Client: One glutamate stands out on the target's first helix, a charge among leucine and isoleucine side chains. The protein is an FeS assembly SUF system protein from Flavobacteriaceae, possibly just one domain of it, and my binder is a nanobody, numbered sequentially along its chain.

Target: MENLEKENQIIDQLKMVYDPEIPVNVYDLGLIYDCKILAEDRVEILMTLTSPSCAMAGMIVDEVRERVSELDFIKKTTVELTWDPPWDKILMSDEALLLLGFM

Starting nanobody: QVQLVETGGGLVQPGGSLRLSCTASGFVSIIIPMTWYRQAPGKQRELVAVIRRANGSTNYTDSVRGRFTISRDNTKNMVYLQMNSLKPEDTAVYYCNVLGSKSWGQGTQVTVSS

Backbone model:
């Protein structure tokens, strides 16, 4: 119950972070692979990018960490990148698919 | 931690149907979509279907669209894959997963053969 509200607030923050190449936020692109709300108000996020060679990777990771850390119930956010499994376009939300012309 | 167990595989004739089940034990975040993957012998695991917890939306790879349906039962912490009009090329081990999990279950074998 309380975790559901926390998760919804985290989603709202993730939707503020945009991919530099694709005009869609990281959540709607399906780039968020894991999100753990841990003891002592810690959050661990595992995410990917649409391309493993993205030069902006560090900036995107930093922005995710900063935006999620803005939530009052969170004391520390860590963000880790992964390339496994590789990102796939079917991970995008309906909103993202519509915006990009796939629907 | 989340533990995922796949069941429902079997041997079926072309054109037949199977329903796979995935039982999740443990917490599954609404942030993370749930997925079905498959791996045929000698091939890489491929994403087959996705369901998002937040709004219930689904998506499928082109080779299964219109034949497979992913669904979930939030009250039982279960995910399903209804597979209709099965073809020999659907033969694979099927895995459910929470996206980004590094721990895969044993999967369930689906074999489509005449």
């Amino acid at each position: 119950m309380e975790n559901l509200e926390k998760e919804n607030q985290i989603i709202d923050q993730l939707k503020m972070v945009y991919d530099p190449e694709i005009p869609v936020n990281v959540y709607d692109l399906g780039l968020i692979y894991d999100c753990k709300i841990l003891a002592e108000d810690r959050v661990e996020i595992l995410m990917t990018l649409t391309s493993p060679s993205c030069a902006m990777a560090g900036m995107i990771v930093d922005e995710v960490r900063e935006r999620v850390s803005e939530l009052d119930f969170i004391k520390k956010t860590t963000v880790e990148l992964t390339w496994d499994p590789p990102w796939d376009k079917i991970l995008m939300s309906d909103e993202a698919l519509l915006l990009l012309g796939f629907m | 931690q989340v533990q995922l167990v796949e069941t429902g595989g079997g041997l079926v004739q072309p054109g037949g149907s199977l329903r796979l089940s995935c039982t999740a034990s443990g917490f599954v975040s609404i942030i993370i979509p749930m997925t079905w993957y498959r791996q045929a012998p000698g091939k890489q695991r491929e994403l087959v279907a996705v369901i998002r917890r937040a709004n219930g939306s689904t998506n499928y790879t082109d080779s299964v669209r219109g034949r497979f349906t992913i669904s979930r039962d939030n009250t039982k912490n279960m995910v399903y894959l209804q597979m209709n009009s099965l073809k020999p090329e659907d033969t694979a081990v099927y895995y459910c997963n929470v996206l980004g999990s590094k721990s895969w279950g044993q999967g369930t074998q689906v074999t489509v053969s005449s």

How do they meet?

Consultant: The structures and binding changes here all come from computation, not experimental observation. That glutamate is target Glu7, and the nanobody's CDR1 lies against it, the neighbouring helix residues and the strand at Tyr33 to Cys35. CDR2 and framework Leu47 cover the target's stretch from Asp88 to Ser93, while CDR3 reaches target Tyr33 and Leu91.

Client: What does N59V do in CDR2?

Consultant: The mutant ranks far lower than the start. Binder Asn59 packs against target Ile90 and hydrogen-bonds to its backbone, whereas valine yields no reliable model of the complex. Its side chain cannot make that bond, which may be the reason.

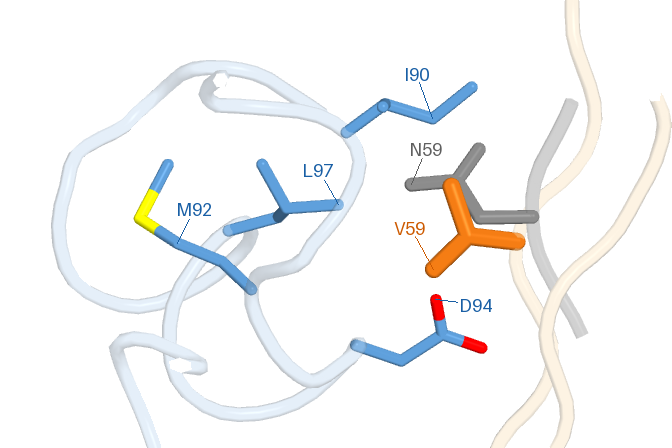
N59V near target Ile90 and Met92, with the old side chain gray, the new one orange and target residues blue. Here and below, any dashes link polar atoms that lie close in one sampled model; the text counts only contacts that most of the models share.

Client: And R52Y, in the same loop?

Consultant: It is predicted to bind better and becomes the running best. Binder Arg52 lies against target Met92 and Ser93, hydrogen-bonding to the backbones of Leu91 and Met92. Tyrosine keeps the Leu91 bond and Ser93 contact and reaches target Tyr27, so an aromatic ring may fill this space better than a flexible, charged chain. Binder Ser57 also gains target Ser93 and Asp94, although framework Tyr37 leaves target Pro85.

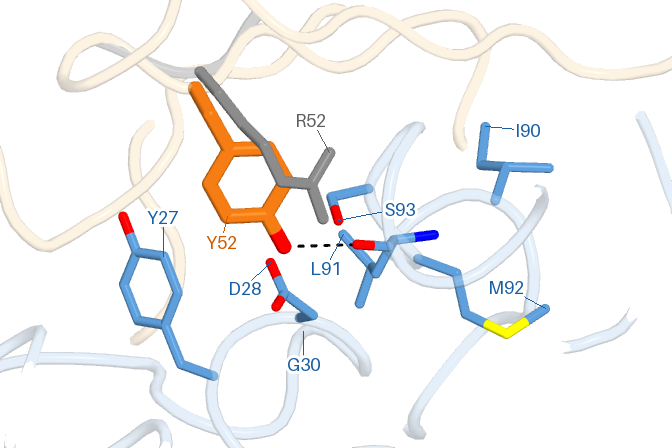
R52Y with target Tyr27, Leu91, Met92 and Ser93.

Client: With Tyr52 in place, what about N59Y?

Consultant: The modelled interface deteriorates sharply, and the binding arrangement becomes uncertain. Tyrosine can hydrogen-bond, but its hydroxyl sits much farther out than asparagine's amide, probably too far to take over the link to target Ile90.

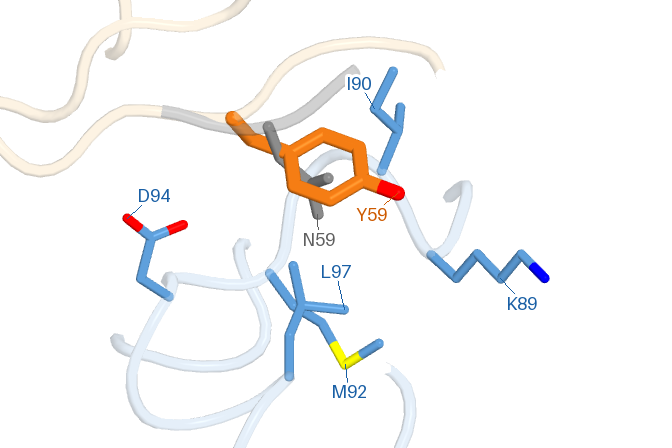
N59Y beside target Lys89, Ile90 and Met92.

Client: How does N59I compare?

Consultant: It ranks far below the running best, with no dependable pose. Isoleucine might seem a natural partner for target Ile90, but hydrocarbon apparently cannot substitute for the bond to its backbone.

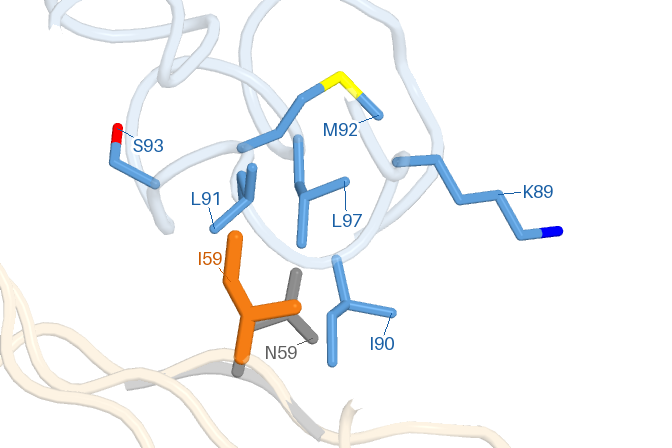
N59I laid onto the earlier design's pose, near target Ile90 and Leu91.

Client: What happens with L99Y in CDR3?

Consultant: This mutant is predicted to bind worse. Binder Leu99 rests on target Tyr33 and Leu91. Tyrosine retains both, touches Pro85, and hydrogen-bonds to Tyr33 and the Pro86 backbone. Binder Ile31 also gains a backbone hydrogen bond to target Tyr27. These added contacts do not explain the decline, and leucine stays.

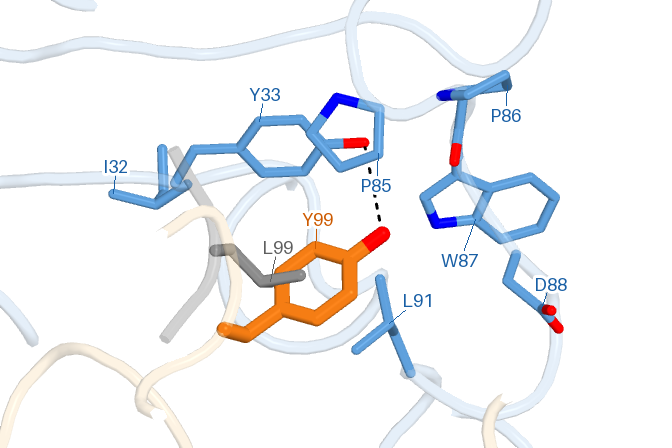
L99Y among target Tyr33, Pro85, Pro86 and Leu91.

Client: And I30N in CDR1?

Consultant: It ranks lower. Binder Ile30 packs against target Leu4 and Glu7. Asparagine keeps Leu4 but meets Glu7 through a backbone hydrogen bond instead of packing, and the bond from binder Ile31 to target Tyr27 appears again. The lost packing may matter, though that is an inference.

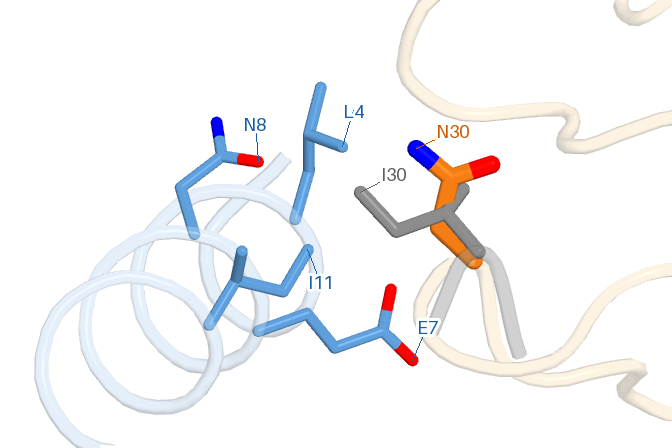
I30N next to target Leu4 and Glu7.

Client: What about I31K, next door?

Consultant: Predicted binding is far worse, and the complex cannot be placed with confidence. Binder Ile31 nestles among target Glu7, Ile10, Ile11, Tyr27 and Cys35. Despite the glutamate, that pocket is mostly nonpolar, so burying a lysine's charge there is probably costly.

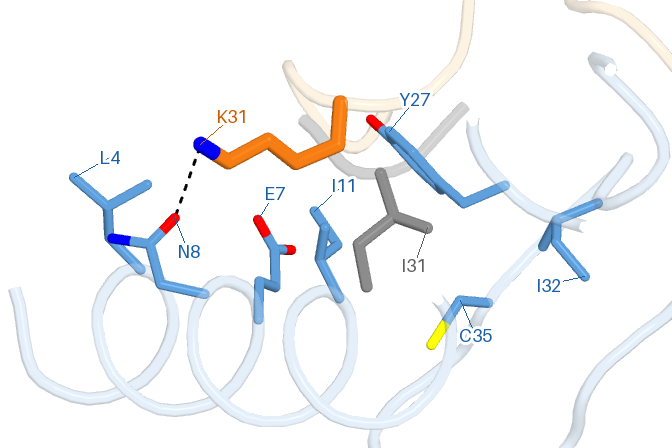
I31K with target Glu7, Ile11, Tyr27 and Cys35.

Client: And I31W?

Consultant: The modelled interface deteriorates severely, leaving no trustworthy pose. Tryptophan is hydrophobic, but its broad, rigid rings are likely too large for the space isoleucine occupies between the target's helix and Cys35. Shape seems to count as well as polarity.

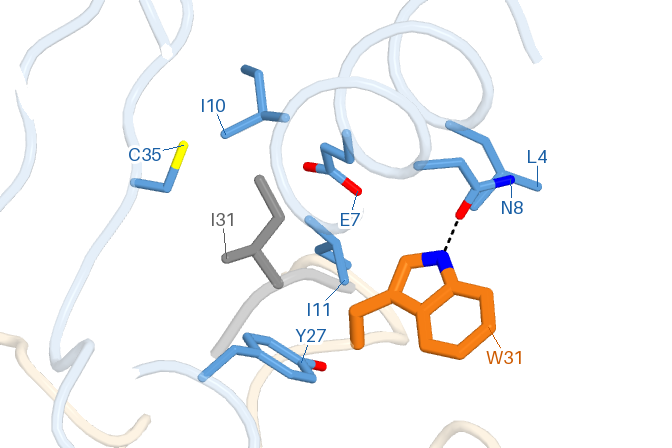
I31W with target Ile10, Ile11, Tyr27 and Cys35.

Client: How does the pair I30T/I31P fare?

Consultant: It ranks far lower. The binder isoleucines that cover target Leu4, Glu7 and the nonpolar pocket are both replaced, and no convincing complex emerges. Proline removes a backbone NH and constrains the loop, a plausible cause, but this mutant cannot separate the two substitutions.

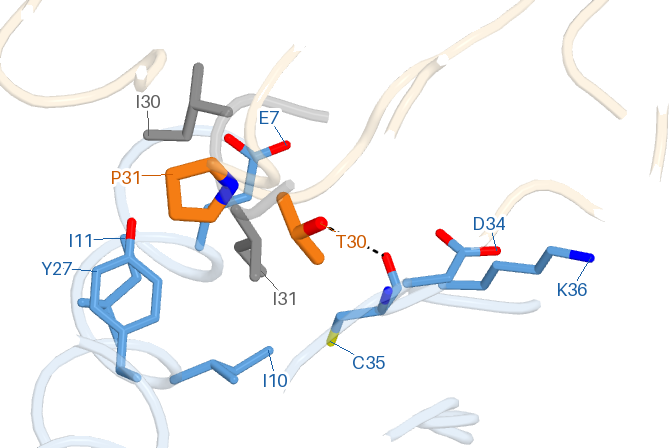
I30T/I31P near target Glu7, Ile10, Ile11 and Cys35.

Client: Back in CDR2, what does N59M give?

Consultant: A mutant predicted to bind far worse, without a well-defined pose. Methionine is unbranched and flexible, so branching or stiffness alone is unlikely to explain the earlier results here. None of these replacements offers a short amide to the backbone of target Ile90.

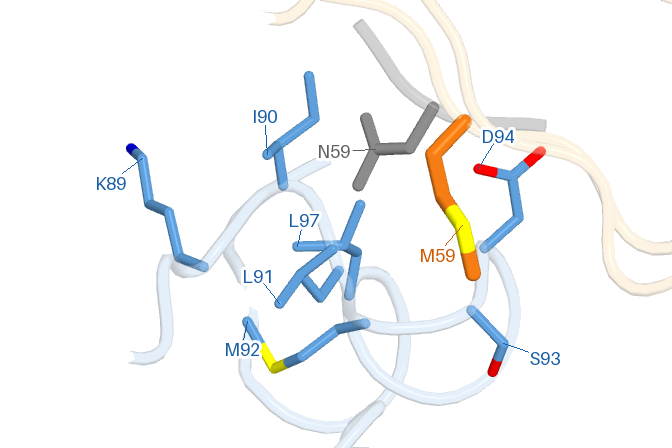
N59M near target Ile90, Met92 and Leu97.

Client: What about I30R/I31R?

Consultant: That ranks far lower too, and its placement is unreliable. Arginines could in principle pair with target Glu7, but they put long, charged chains where the binder's isoleucines pack on mostly nonpolar surface. This fits the lysine result, though neither substitution is isolated.

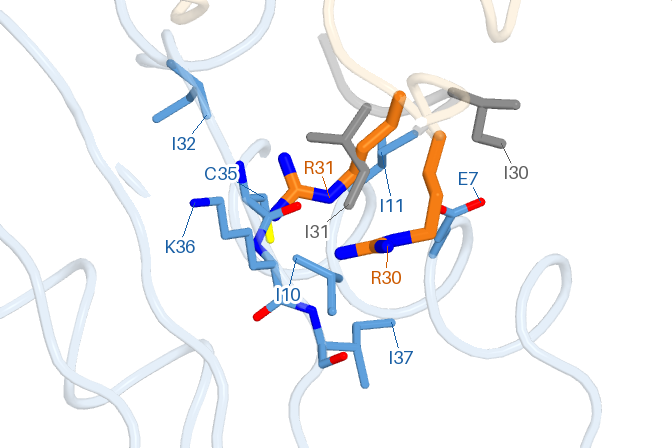
I30R/I31R laid onto the earlier design's pose, near target Glu7, Ile11 and Cys35.

Client: And S57Y/N59L?

Consultant: The modelled interface deteriorates greatly, with no credible pose to inspect. Binder Ser57, which lies against target Ser93 and Asp94, becomes bulky, while Asn59 loses its amide. Other substitutions at 59 do comparable damage alone, so this says little about tyrosine at 57.

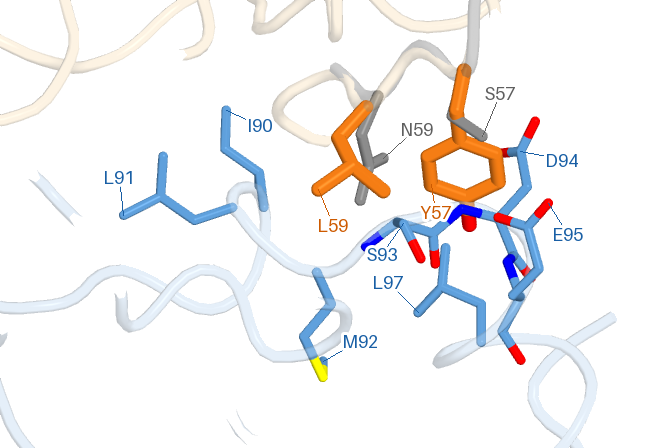
S57Y/N59L laid onto the earlier design's pose, near target Ile90, Ser93 and Asp94.

Client: What comes of I32P/V50I, spanning CDR1 and CDR2?

Consultant: It ranks far below the running best. At binder position 32, proline keeps target Asp34 but loses Tyr33. At 50, isoleucine keeps target Leu91 but loses Ile90. Binder Leu47 also leaves target Asp88, and Ser57 leaves Ser93 and Asp94. A stiffer loop or the extra bulk could be disturbing the fit, and either substitution may be responsible.

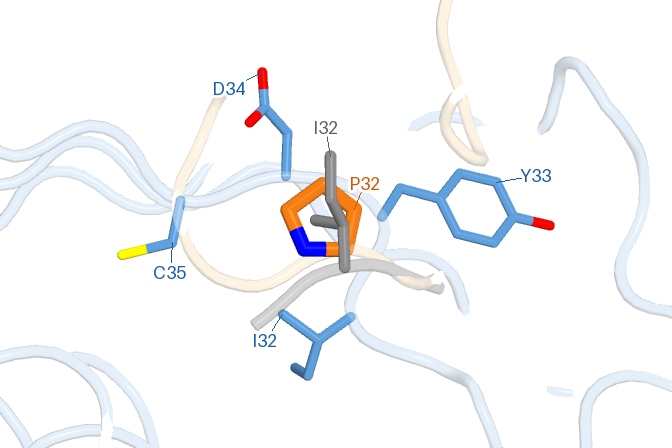
I32P beside target Tyr33, Asp34 and Cys35.

Client: And I31P/K102G, in CDR1 and CDR3?

Consultant: It is predicted to bind much worse. Pro31 abandons the pocket that binder Ile31 fills and only grazes target Asp34, while Gly102 gives up lysine's faint contact with target Asp84. Binder Ser29, Ile30 and Val50 lose target Glu7, Leu4 and Ile90, respectively. Binder Arg53 gains a salt bridge to Glu7 and binder Ile32 reaches Cys35, apparently without compensating. The emptied pocket is the likelier cause, though proline is not tested alone.

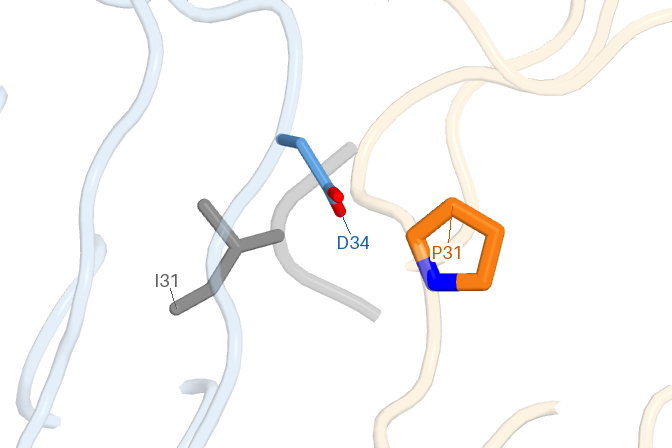
I31P with target Asp34, the old binder laid onto the new pose.

Client: What does V28I/P33I do in CDR1?

Consultant: The modelled interface improves, making this the running best. Binder Val28 has no consistent target contact, but Ile28 packs against target Lys36. At binder position 33, a light touch on target Ile32 gives way to light touches on Gly30 and Leu91.

The loop also shifts toward the target's strand. Binder Ser29 hydrogen-bonds to Asp34 instead of Glu7, Ile30 leaves Leu4 to pack on Cys35 and pair backbones with it, and Ile31 loses Glu7. Added packing or release of proline's constraint might help, but the credit belongs to the pair.

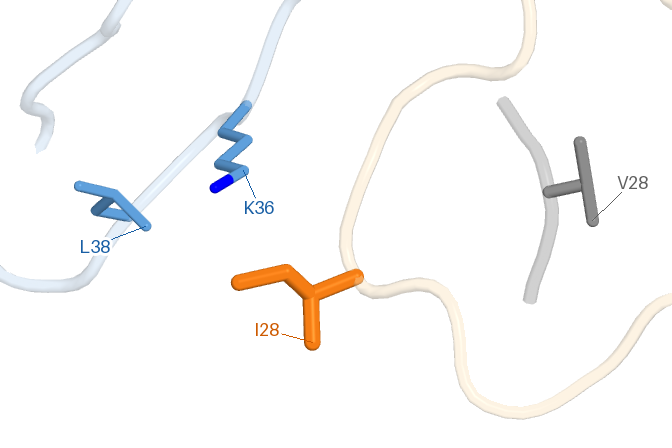
V28I near target Lys36 and Leu38, the old binder laid onto the new pose.

Client: On that background, what about Y52W?

Consultant: It ranks about the same, so tyrosine stays. In the running best, binder Tyr52 packs on target Tyr27 and Ser93 and hydrogen-bonds to backbone at Tyr27, Asp28, Gly30, Leu91 and Ser93. Tryptophan trades all that for packing on Leu91. Binder Ser57 loses target Ser93 and Asp94, while Ile31 gains a backbone bond with target Cys35. The contacts do not readily explain the tie, but it suggests aromatic bulk matters more than those particular bonds.

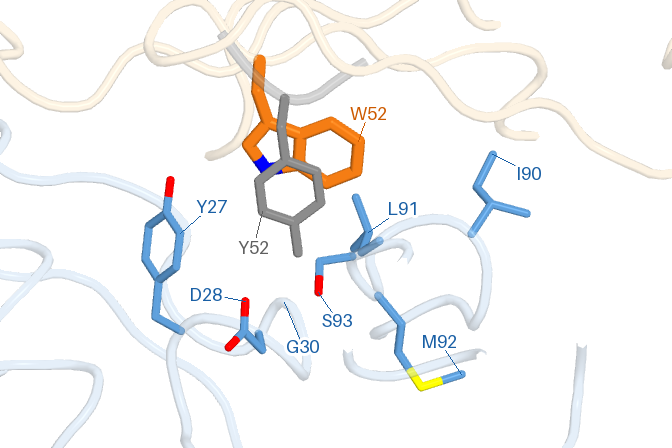
Y52W among target Tyr27, Gly30, Leu91 and Ser93.

Client: And I30T on its own?

Consultant: It ranks higher and becomes the running best. Binder Ile30 packs on target Glu7, Cys35 and Ile37 and pairs backbones with Cys35. Thr30 instead packs on Leu4 and hydrogen-bonds to Glu7 through both side chain and backbone. Binder Ser29 returns from Asp34 to Glu7, and Ile31 gains packing on Glu7 and Ile10.

Threonine's hydroxyl and methyl plausibly suit this mixed charged and nonpolar patch. Asparagine, on the earlier background, shows only the backbone bond. The result also points to proline as the problem in I30T/I31P, although the backgrounds differ.

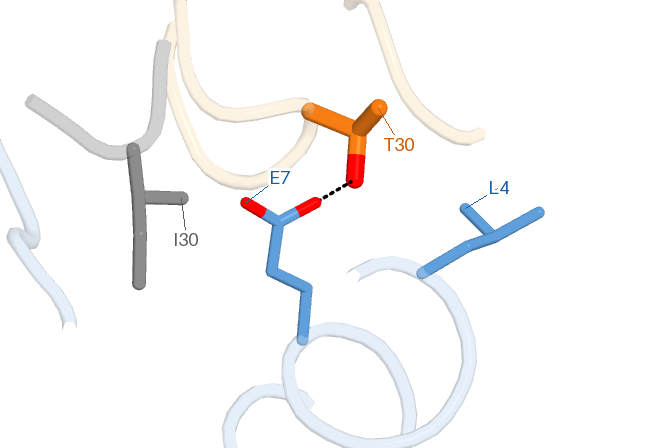
I30T with target Leu4 and Glu7, the old binder laid onto the new pose.

Client: Which design is best overall?

Consultant: The one carrying V28I/I30T/P33I/R52Y. It is predicted to bind far better than the start, with a confidently modelled interface.

Final nanobody: QVQLVETGGGLVQPGGSLRLSCTASGFISTIIIMTWYRQAPGKQRELVAVIYRANGSTNYTDSVRGRFTISRDNTKNMVYLQMNSLKPEDTAVYYCNVLGSKSWGQGTQVTVSS

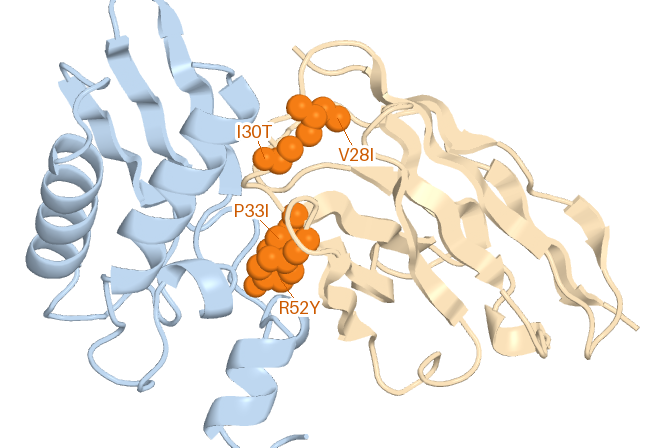
The whole final complex, with the target pale blue, the binder pale orange and side chains that differ from the start as orange spheres.

Client: So what does this target want from a binder?

Consultant: The predictions favor a compact hydrophobe, isoleucine, at binder position 31 against target Ile10, Ile11 and Cys35, with small hydroxyl residues at 29 and 30 to hydrogen-bond to Glu7. Isoleucines at 28 and 33 are favored as a pair, though only 33 keeps a clear contact in the final model.

Across the site, they favor asparagine at binder position 59 for the target's Ile90 backbone, and an aromatic at 52, either tyrosine or tryptophan, near target Leu91. Binder Leu47, Val50 and Leu99 supply aliphatic packing around that same leucine.

They argue against charge or great bulk at 31, hydrophobic or aromatic replacements at 59, asparagine at 30 and tyrosine at 99. Proline at 31 or 32 also looks unfavorable, though it appears only alongside other substitutions.